Fitting an antibody to a VapB-type antitoxin

A surface that mixes greasy side chains with charged ones asks two things of a binder. It has to shield the leucines and aromatic rings from water, and it has to do so without stranding a nearby charge or backbone group that needs a partner. That is the problem at this largely helical site on a VapB-type antitoxin from Sulfolobaceae.

The target sequence: MEPLKVKLSSGKEIVIDENVITVLNKYARTLLTLEGVAKEINLSGWEEAYDLIKSVPSWVLWTPLEMQKRSG

The starting design, an antibody Fv: VH: EVQLVESGGGLVQPGGSLRLSCAASGFTLIGSQMHWVRQAPGKGLEWVASIFVDDGYTSYADSVKGRFTISADTSKNTAYLQMNSLRAEDTAVYYCARFGKEPDPSPHGFSLNDYWGQGTLVTVSS VL: DIQMTQSPSSLSASVGDRVTITCRASQSIYDLLAWYQQKPGKAPKLLIYSASTLQSGVPSRFSGSRSGTDFTLTISSLQPEDFATYYCQQDDFVTSRWTFGQGTKVEIK

The two are predicted to dock like this:
């Protein structure tokens, strides 16, 4: 199965690996901030994290990682 | 004028059942994460359960899993905690709480409101 | 389960004192730790989330920090309204379960 990749509005590509999915689930399901997302996955700042949040399909954010692993 | 009102607490025998309600006013449950947090007399806080209202995703503490069910009814603007097979150790004040995360292009990424009810007492005793 | 060890269990302080409360997680929880304040007979109030992010409307004398798995709540100059019990809370994003620390009661000296 091919890893999911998203292209940000800046043109930068982000591979949606297990670490990124974990952080995005945390953003969706907890009180984690966009600054926190950027820190945890080494983005340039909250603006880039916001761009990423808008660029992924909503199921990437909301579906727990363990269920995502079952799909692929 | 935001208000959460818990109800349904009371005295119940071990093995019994009770349904707590958390009625919301001044906001809609849509977009909410709802929680039940309990506090036994003289003790600390214990998280019980949560639900993401929009997709029904739920989580439970191990101490209540299989016995308690959290749910929400957006048409009644009310969250619920169905408590079955009650035990003495379930005796506590039960708080409901609402967390609302509205997406926002900001360093936080959302506007957050947290609101708590006053609690309802559940006593499990013979 | 992730264990949260909160210390001290209680402390006595005077108005104007600097107060420090700590929580240690049994394993990495990233920055996903919150601090709550609870006054007698009242529901908990969220102060800080993501280890150091101040909730809207919370006074700036409250701050949070992280060093590895050690988390600290600091009140830079204690005010009369700050005498309360404080709880840390972690959010286990893998299991979607939450754990509160044991609490720290801040009392008037």
């Amino acid at each position: 199965m091919e890893p999911l990749k998203v292209k940000l509005s800046s043109g930068k590509e982000i591979v949606i690996d297990e670490n990124v999915i974990t952080v995005l689930n945390k953003y969706a399901r907890t009180l984690l901030t966009l600054e926190g997302v950027a820190k945890e996955i080494n983005l340039s700042g909250w603006e880039e994290a916001y761009d990423l949040i808008k660029s992924v399909p909503s199921w990437v954010l909301w579906t727990p990682l363990e269920m995502q692993k079952r799909s692929g | 004028e935001v208000q959460l009102v818990e109800s349904g607490g009371g005295l119940v025998q071990p093995g019994g059942s009770l349904r707590l309600s958390c009625a919301a006013s001044g906001f809609t449950l849509i977009g909410s994460q709802m929680h039940w947090v309990r506090q036994a007399p003289g003790k600390g806080l214990e998280w019980v359960a949560s639900i993401f209202v929009d997709d029904g995703y739920t989580s439970y503490a191990d101490s209540v899993k299989g016995r308690f069910t959290i749910s929400a009814d957006t048409s009644k603007n009310t969250a619920y905690l169905q408590m079955n097979s009650l035990r003495a150790e379930d005796t506590a004040v039960y708080y409901c709480a609402r967390f609302g995360k509205e997406p926002d292009p900001s360093p936080h990424g959302f506007s957050l409101n947290d609101y708590w009810g006053q609690g309802t007492l559940v006593t499990v005793s013979s | 389960d992730i264990q949260m060890t909160q210390s001290p269990s209680s402390l006595s302080a005077s108005v104007g004192d600097r107060v420090t409360i700590t929580c240690r997680a049994s394993q990495s929880i990233y920055d996903l730790l919150a601090w709550y304040q609870q006054k007698p007979g009242k529901a908990p109030k969220l102060l800080i989330y993501s280890a150091s992010t101040l909730q809207s409307g919370v006074p700036s004398r409250f701050s949070g920090s992280r060093s590895g798995t050690d988390f600290t709540l600091t009140i830079s100059s204690l005010q009369p309204e700050d005498f309360a019990t404080y709880y840390c809370q972690q959010d286990d994003f893998v299991t979607s379960r939450w754990t509160f620390g044991q609490g720290t009661k801040v009392e008037i000296k």

Every structure and binding outcome here comes from computation, not from measurement. Antibody residues are labelled HC for the heavy chain or LC for the light chain, and unlabelled residues belong to the target. Numbering runs sequentially along each chain and follows no antibody scheme.

In the starting model, the third HC binding loop lies along the target from Y27 to E35 and reaches W46 and Y50. The second HC loop meets R29, while the LC touches K26, T30, L31 and E40. Each variant is made from the best design so far, the working design, and compared with it.

The first variant combines L to H at HC position 112 with S to T at LC position 50. HC L112 rests against L31, while LC S50 only grazes L31, L32 and T33. If these substitutions go ahead, the working design is predicted to remain by far the better binder. The variant cannot be placed reliably on the target, so its contacts are unknown. A polar histidine may be a poor neighbour for L31, though either change could be responsible.

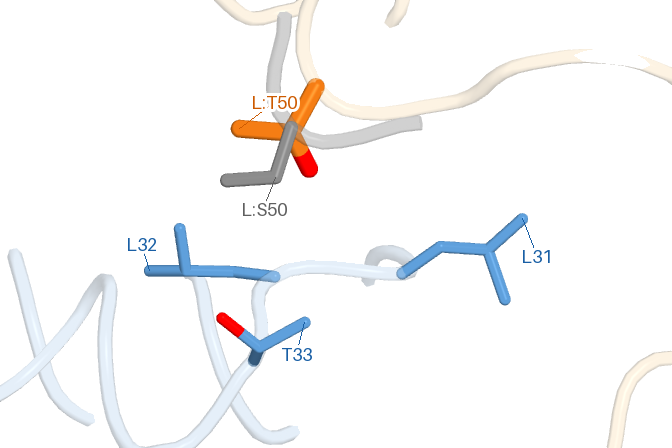
S to T at LC position 50 beside L31, L32 and T33, with the old side chain in gray, the new one in orange and target residues in blue. Only one of the repeated predictions is pictured each time, with dashes for its possible hydrogen bonds; the text counts only contacts that most of the models share.

Next comes Y to L at LC position 49, a framework position whose ring also leans on L31. Under this substitution, predicted affinity moves downward. No dependable binding geometry emerges, but leucine plausibly lacks the reach and broad face that tyrosine offers.

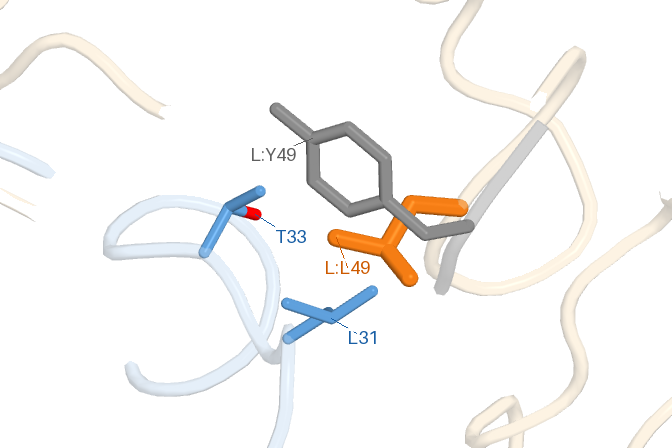
Y to L at LC position 49 near L31 and T33, overlaid on the working design's pose.

Another variant pairs F to R at HC position 99 with P to G at HC position 105. The phenylalanine contacts L31 and the proline contacts Y50. As far as modelled binding goes, the pair is strongly detrimental. The complex is too uncertain to read. A charge beside greasy L31 and a loosened loop are both plausible costs.

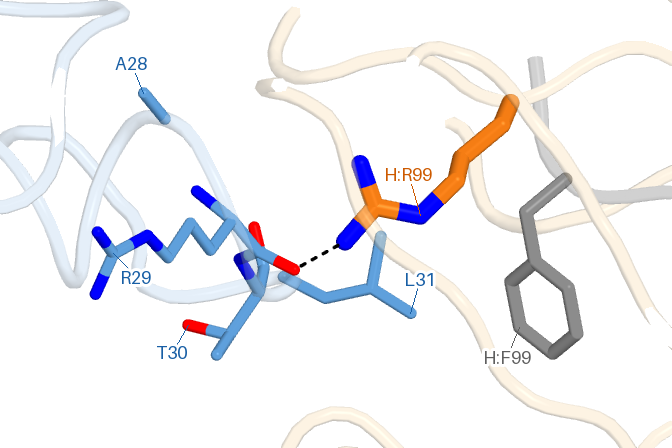
F to R at HC position 99, with A28, R29, T30 and L31.

In the third LC loop, D to G at position 91 removes a side chain that sits against T30. With this change, the working design is expected to stay the better binder. The new contacts are unresolved, although glycine could leave a gap and make the loop more mobile.

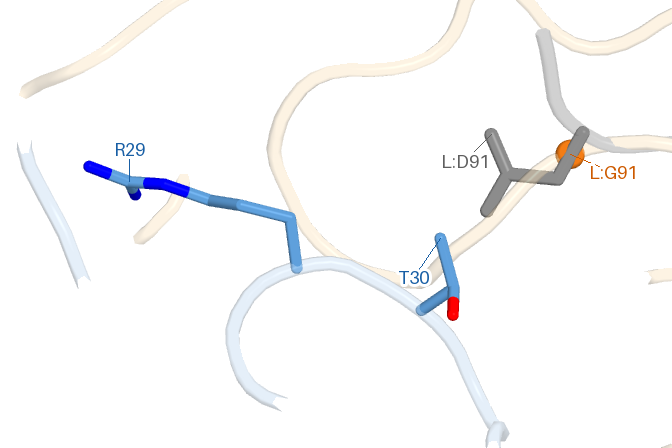
D to G at LC position 91 near R29 and T30, superimposed on the working design's pose.

F to M at HC position 52 arrives together with P to G at HC position 107. HC F52 lies against R29 and W62. HC P107 touches E35 and W46, and its backbone hydrogen bonds to the backbones of L34 and E35. Under the two substitutions, computed affinity falls. There is no trustworthy structure, but each change removes a ring, which may cost both contact surface and rigidity.

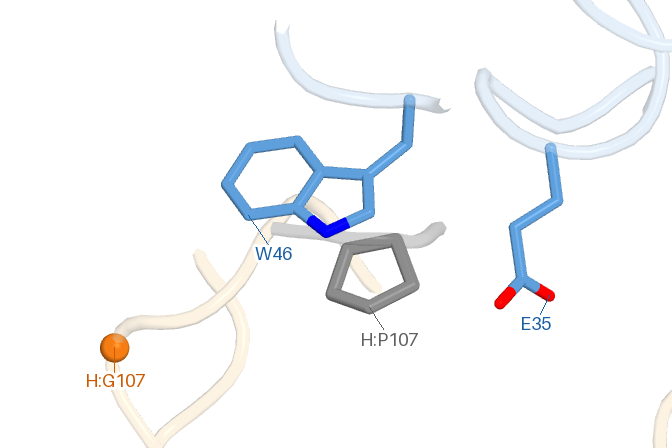
P to G at HC position 107 near E35 and W46, overlaid on the working design's pose.

F to W at HC position 110 enlarges an aromatic residue that meets Y27 and L31. For predicted binding, the substitution is detrimental. Where the tryptophan would settle is unclear. Since it is still aromatic, its size or shape is the likelier difficulty.

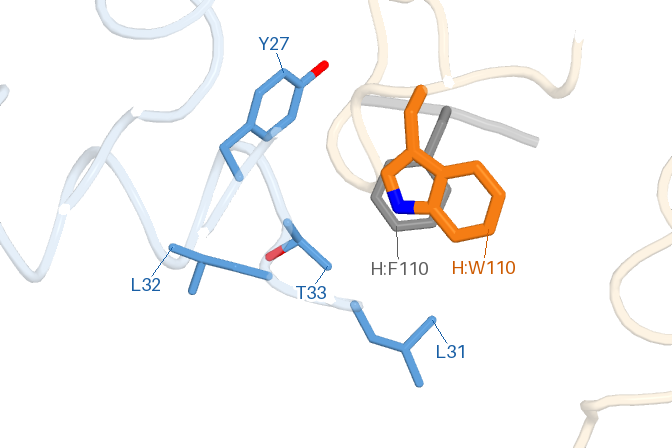
F to W at HC position 110, with Y27, L31, L32 and T33.

The next variant carries F to P at HC position 52 and S to R at LC position 50. It replaces the ring beside R29 and W62 and the serine that skims L31 through T33. If both go ahead, the working design is predicted to bind much better than the variant. The model offers no firm placement. Proline might distort the HC loop, or arginine might crowd the target.

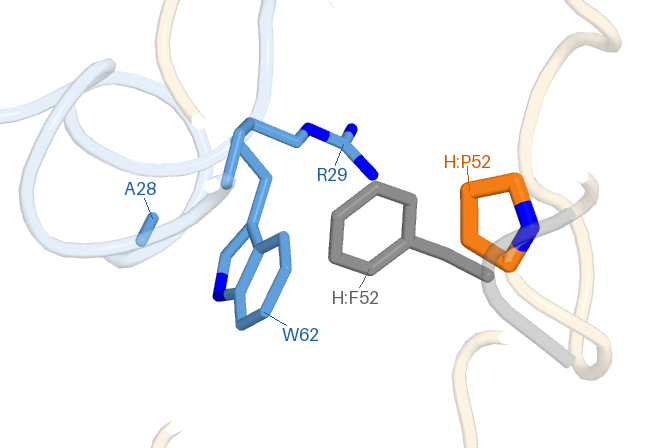
F to P at HC position 52 near A28, R29 and W62, laid over the working design's pose.

P to K at HC position 107 alters only the proline that touches W46 and pairs with the backbone of L34 and E35. Under this substitution, expected affinity drops. The pose is uncertain, but neither this variant nor the one with glycine here fares well, which suggests that proline holds the loop in shape for those hydrogen bonds.

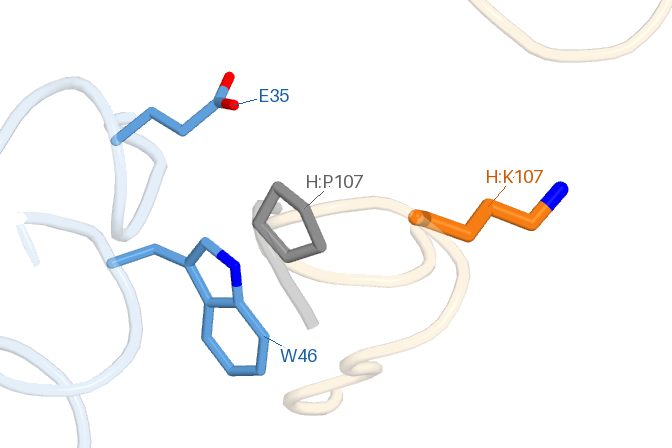
P to K at HC position 107 beside E35 and W46, overlaid on the working design's pose.

L to Y at HC position 112 again replaces the leucine against L31, this time alone. In terms of modelled binding, it is highly detrimental. No reliable contacts can be drawn. Histidine and tyrosine both bring flat rings with polar atoms, so this spot may need a compact aliphatic side chain.

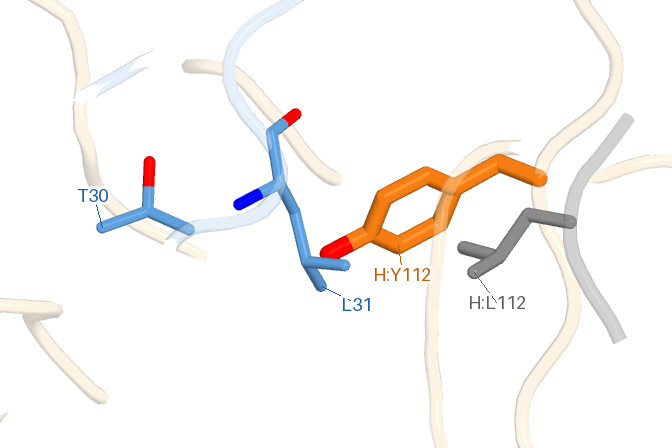
L to Y at HC position 112 near T30 and L31, superimposed on the working design's pose.

S to D at HC position 106 adds a charge where serine only brushes L34 and W46. Should it go ahead, the working design is expected to remain the stronger binder. The slight original contacts do not explain this, and the variant yields no settled structure to consult.

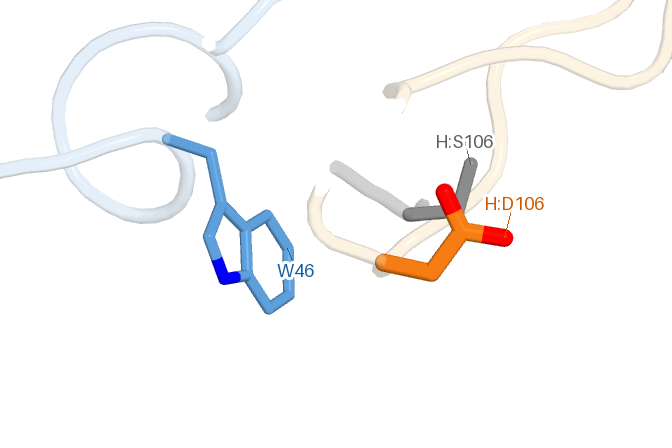
S to D at HC position 106, with W46.

G to V at HC position 109 puts a branched side chain on a residue whose backbone hydrogen bonds to Y27. With it, predicted affinity moves sharply downward. The binding arrangement is in doubt, but valine may not fit so close to the target, or the loop may need backbone angles that only glycine adopts easily.

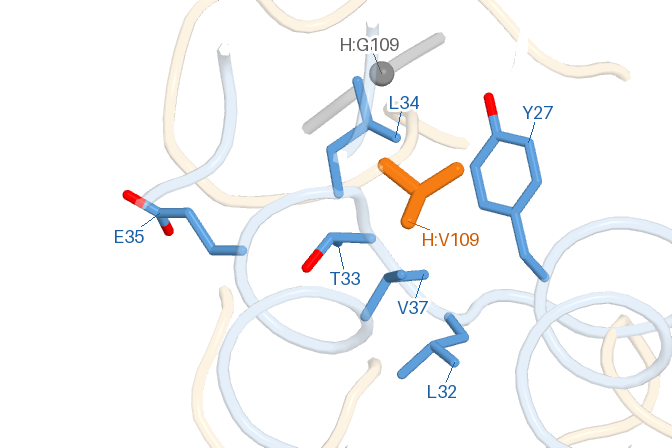
G to V at HC position 109 near Y27, L32 through E35 and V37, laid over the working design's pose.

P to V at HC position 105 is combined with D to E at LC position 31. The proline touches Y50, while the aspartate has no consistent target contact. As far as predicted binding goes, the pair is beneficial, and both substitutions enter the working design. HC V105 now meets W46 as well as Y50, and LC E31 reaches L32. Elsewhere, HC K101 gains contact with L31 and HC F52 loses W62. Valine's branches may cover the aromatic pair better, and glutamate's extra carbon adds reach, but the gain cannot be assigned to either alone.

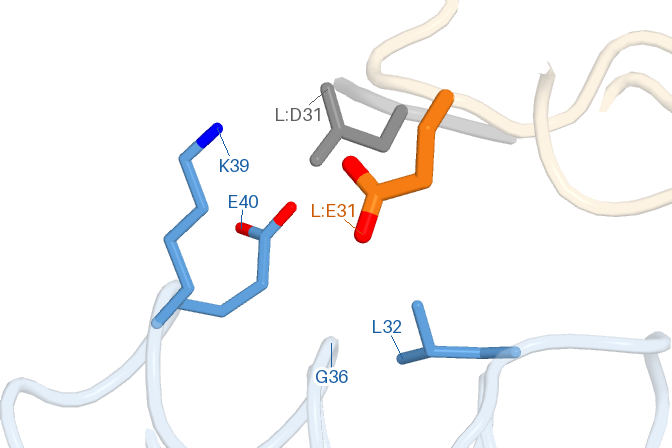
D to E at LC position 31, with L32, G36, K39 and E40.

L to V at LC position 32 shortens a side chain that lies against the target's T30 and L32. If it goes ahead, the working design is predicted to be outperformed by a wide margin, so the valine is carried forward. It keeps both contacts, and the differences appear around it. LC E31 forms a salt bridge with K39, LC Y49 reaches T33 and HC Y57 meets P64, while LC S50 loses a hydrogen bond to the backbone of L31. The smaller side chain probably lets its neighbours settle more favorably against the target.

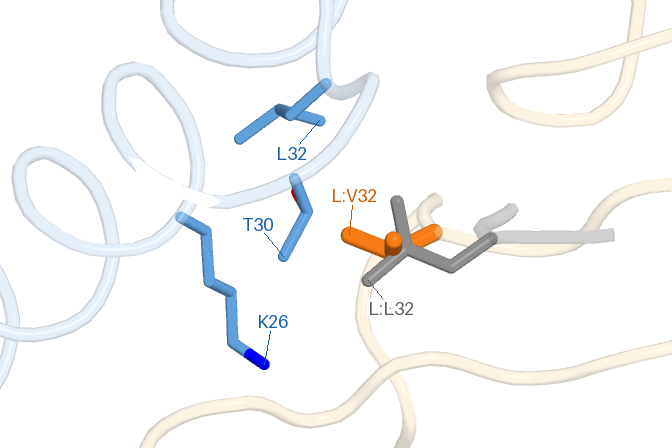
L to V at LC position 32, with the target's K26, T30 and L32.

K to R at HC position 101 exchanges one positive residue for another. The lysine hydrogen bonds to the backbones of Y27, A28 and T30 and lies along L31. Under this substitution, computed affinity falls steeply. Arginine contacts the same residues in the same ways, so the contacts do not explain the loss. Perhaps lysine's compact tip fits the cluster of carbonyl oxygens better than arginine's broad, flat one.

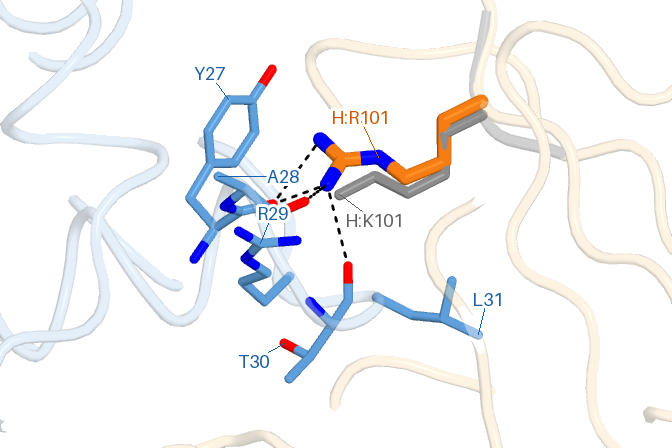
K to R at HC position 101, with Y27 through L31.

D to S at LC position 91 revisits the aspartate next to T30. For expected binding, this is very detrimental. Serine still touches T30, so that contact alone cannot account for the result. Taken with the glycine variant, it suggests that the carboxylate matters, possibly by organizing the surrounding loops.

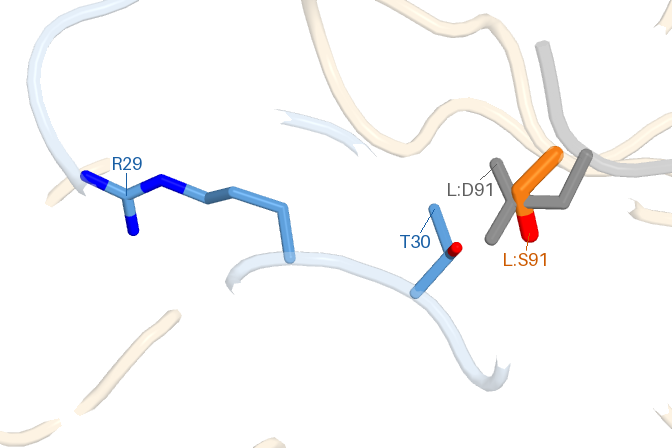
D to S at LC position 91, with R29 and T30.

P to F at HC position 103 changes a loop residue that makes no lasting contact with the target. With this change, the variant is predicted to outperform the working design, and it takes over that role. The new ring lies against Y27 and W62. It likely helps by covering aromatic surface that proline is too short to reach.

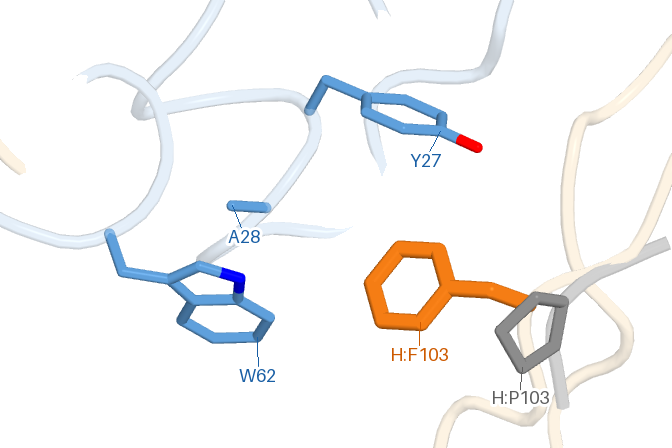
P to F at HC position 103, with Y27, A28 and W62.

V to W at HC position 105 comes with G to V at HC position 109. The valine at 105 touches W46 and Y50, and the glycine's backbone bonds to Y27. Under this pair, modelled affinity drops a long way, and neither substitution is kept. The variant has no dependable placement. Valine at HC position 109 is already costly by itself in an earlier variant, so this says little about the tryptophan.

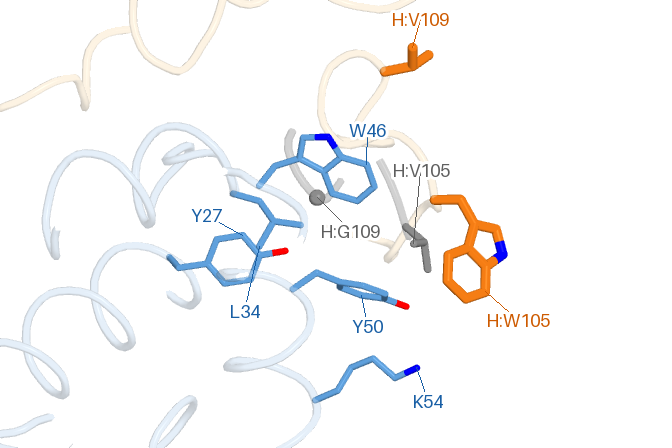
V to W at HC position 105 and G to V at HC position 109, with Y27, L34, W46, Y50 and K54.

The best design overall carries P to F at HC position 103, P to V at HC position 105, D to E at LC position 31 and L to V at LC position 32. It is predicted to bind far better than the start, and its interface is modelled with confidence.

Its sequence: VH: EVQLVESGGGLVQPGGSLRLSCAASGFTLIGSQMHWVRQAPGKGLEWVASIFVDDGYTSYADSVKGRFTISADTSKNTAYLQMNSLRAEDTAVYYCARFGKEFDVSPHGFSLNDYWGQGTLVTVSS VL: DIQMTQSPSSLSASVGDRVTITCRASQSIYEVLAWYQQKPGKAPKLLIYSASTLQSGVPSRFSGSRSGTDFTLTISSLQPEDFATYYCQQDDFVTSRWTFGQGTKVEIK

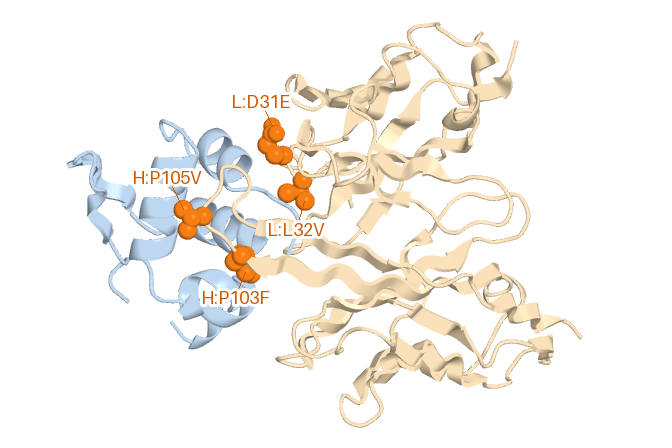
The whole final complex, with the target in pale blue, the binder in pale orange and the side chains that differ from the start as orange spheres.

The predictions favor a closely fitted hydrophobic collar around the target's L31, made of HC F99, HC F110, HC L112 and LC Y49. They also favor hydrophobic cover for the target's aromatic residues, with phenylalanine at HC position 103 against Y27 and W62. Valine at HC position 105 covers W46 and Y50, though its benefit is seen only together with LC E31. At LC position 32, a small branched side chain is preferred to leucine.

On the polar side, the favored design keeps lysine at HC position 101 for the target's backbone, aspartate at LC position 91 beside T30, and HC P107 and HC G109 in the stretch that binds through its own backbone. Salt bridges surround this core, including HC D55 with R29 and LC E31 with K39, although no variant tests them in isolation.

The predictions argue against adding charge or bulk to the collar, trimming LC Y49, placing aspartate at HC position 106 or putting valine at HC position 109. Even arginine for lysine at HC position 101 is disfavored. What they favor is an intact core with better fit and coverage at its edges.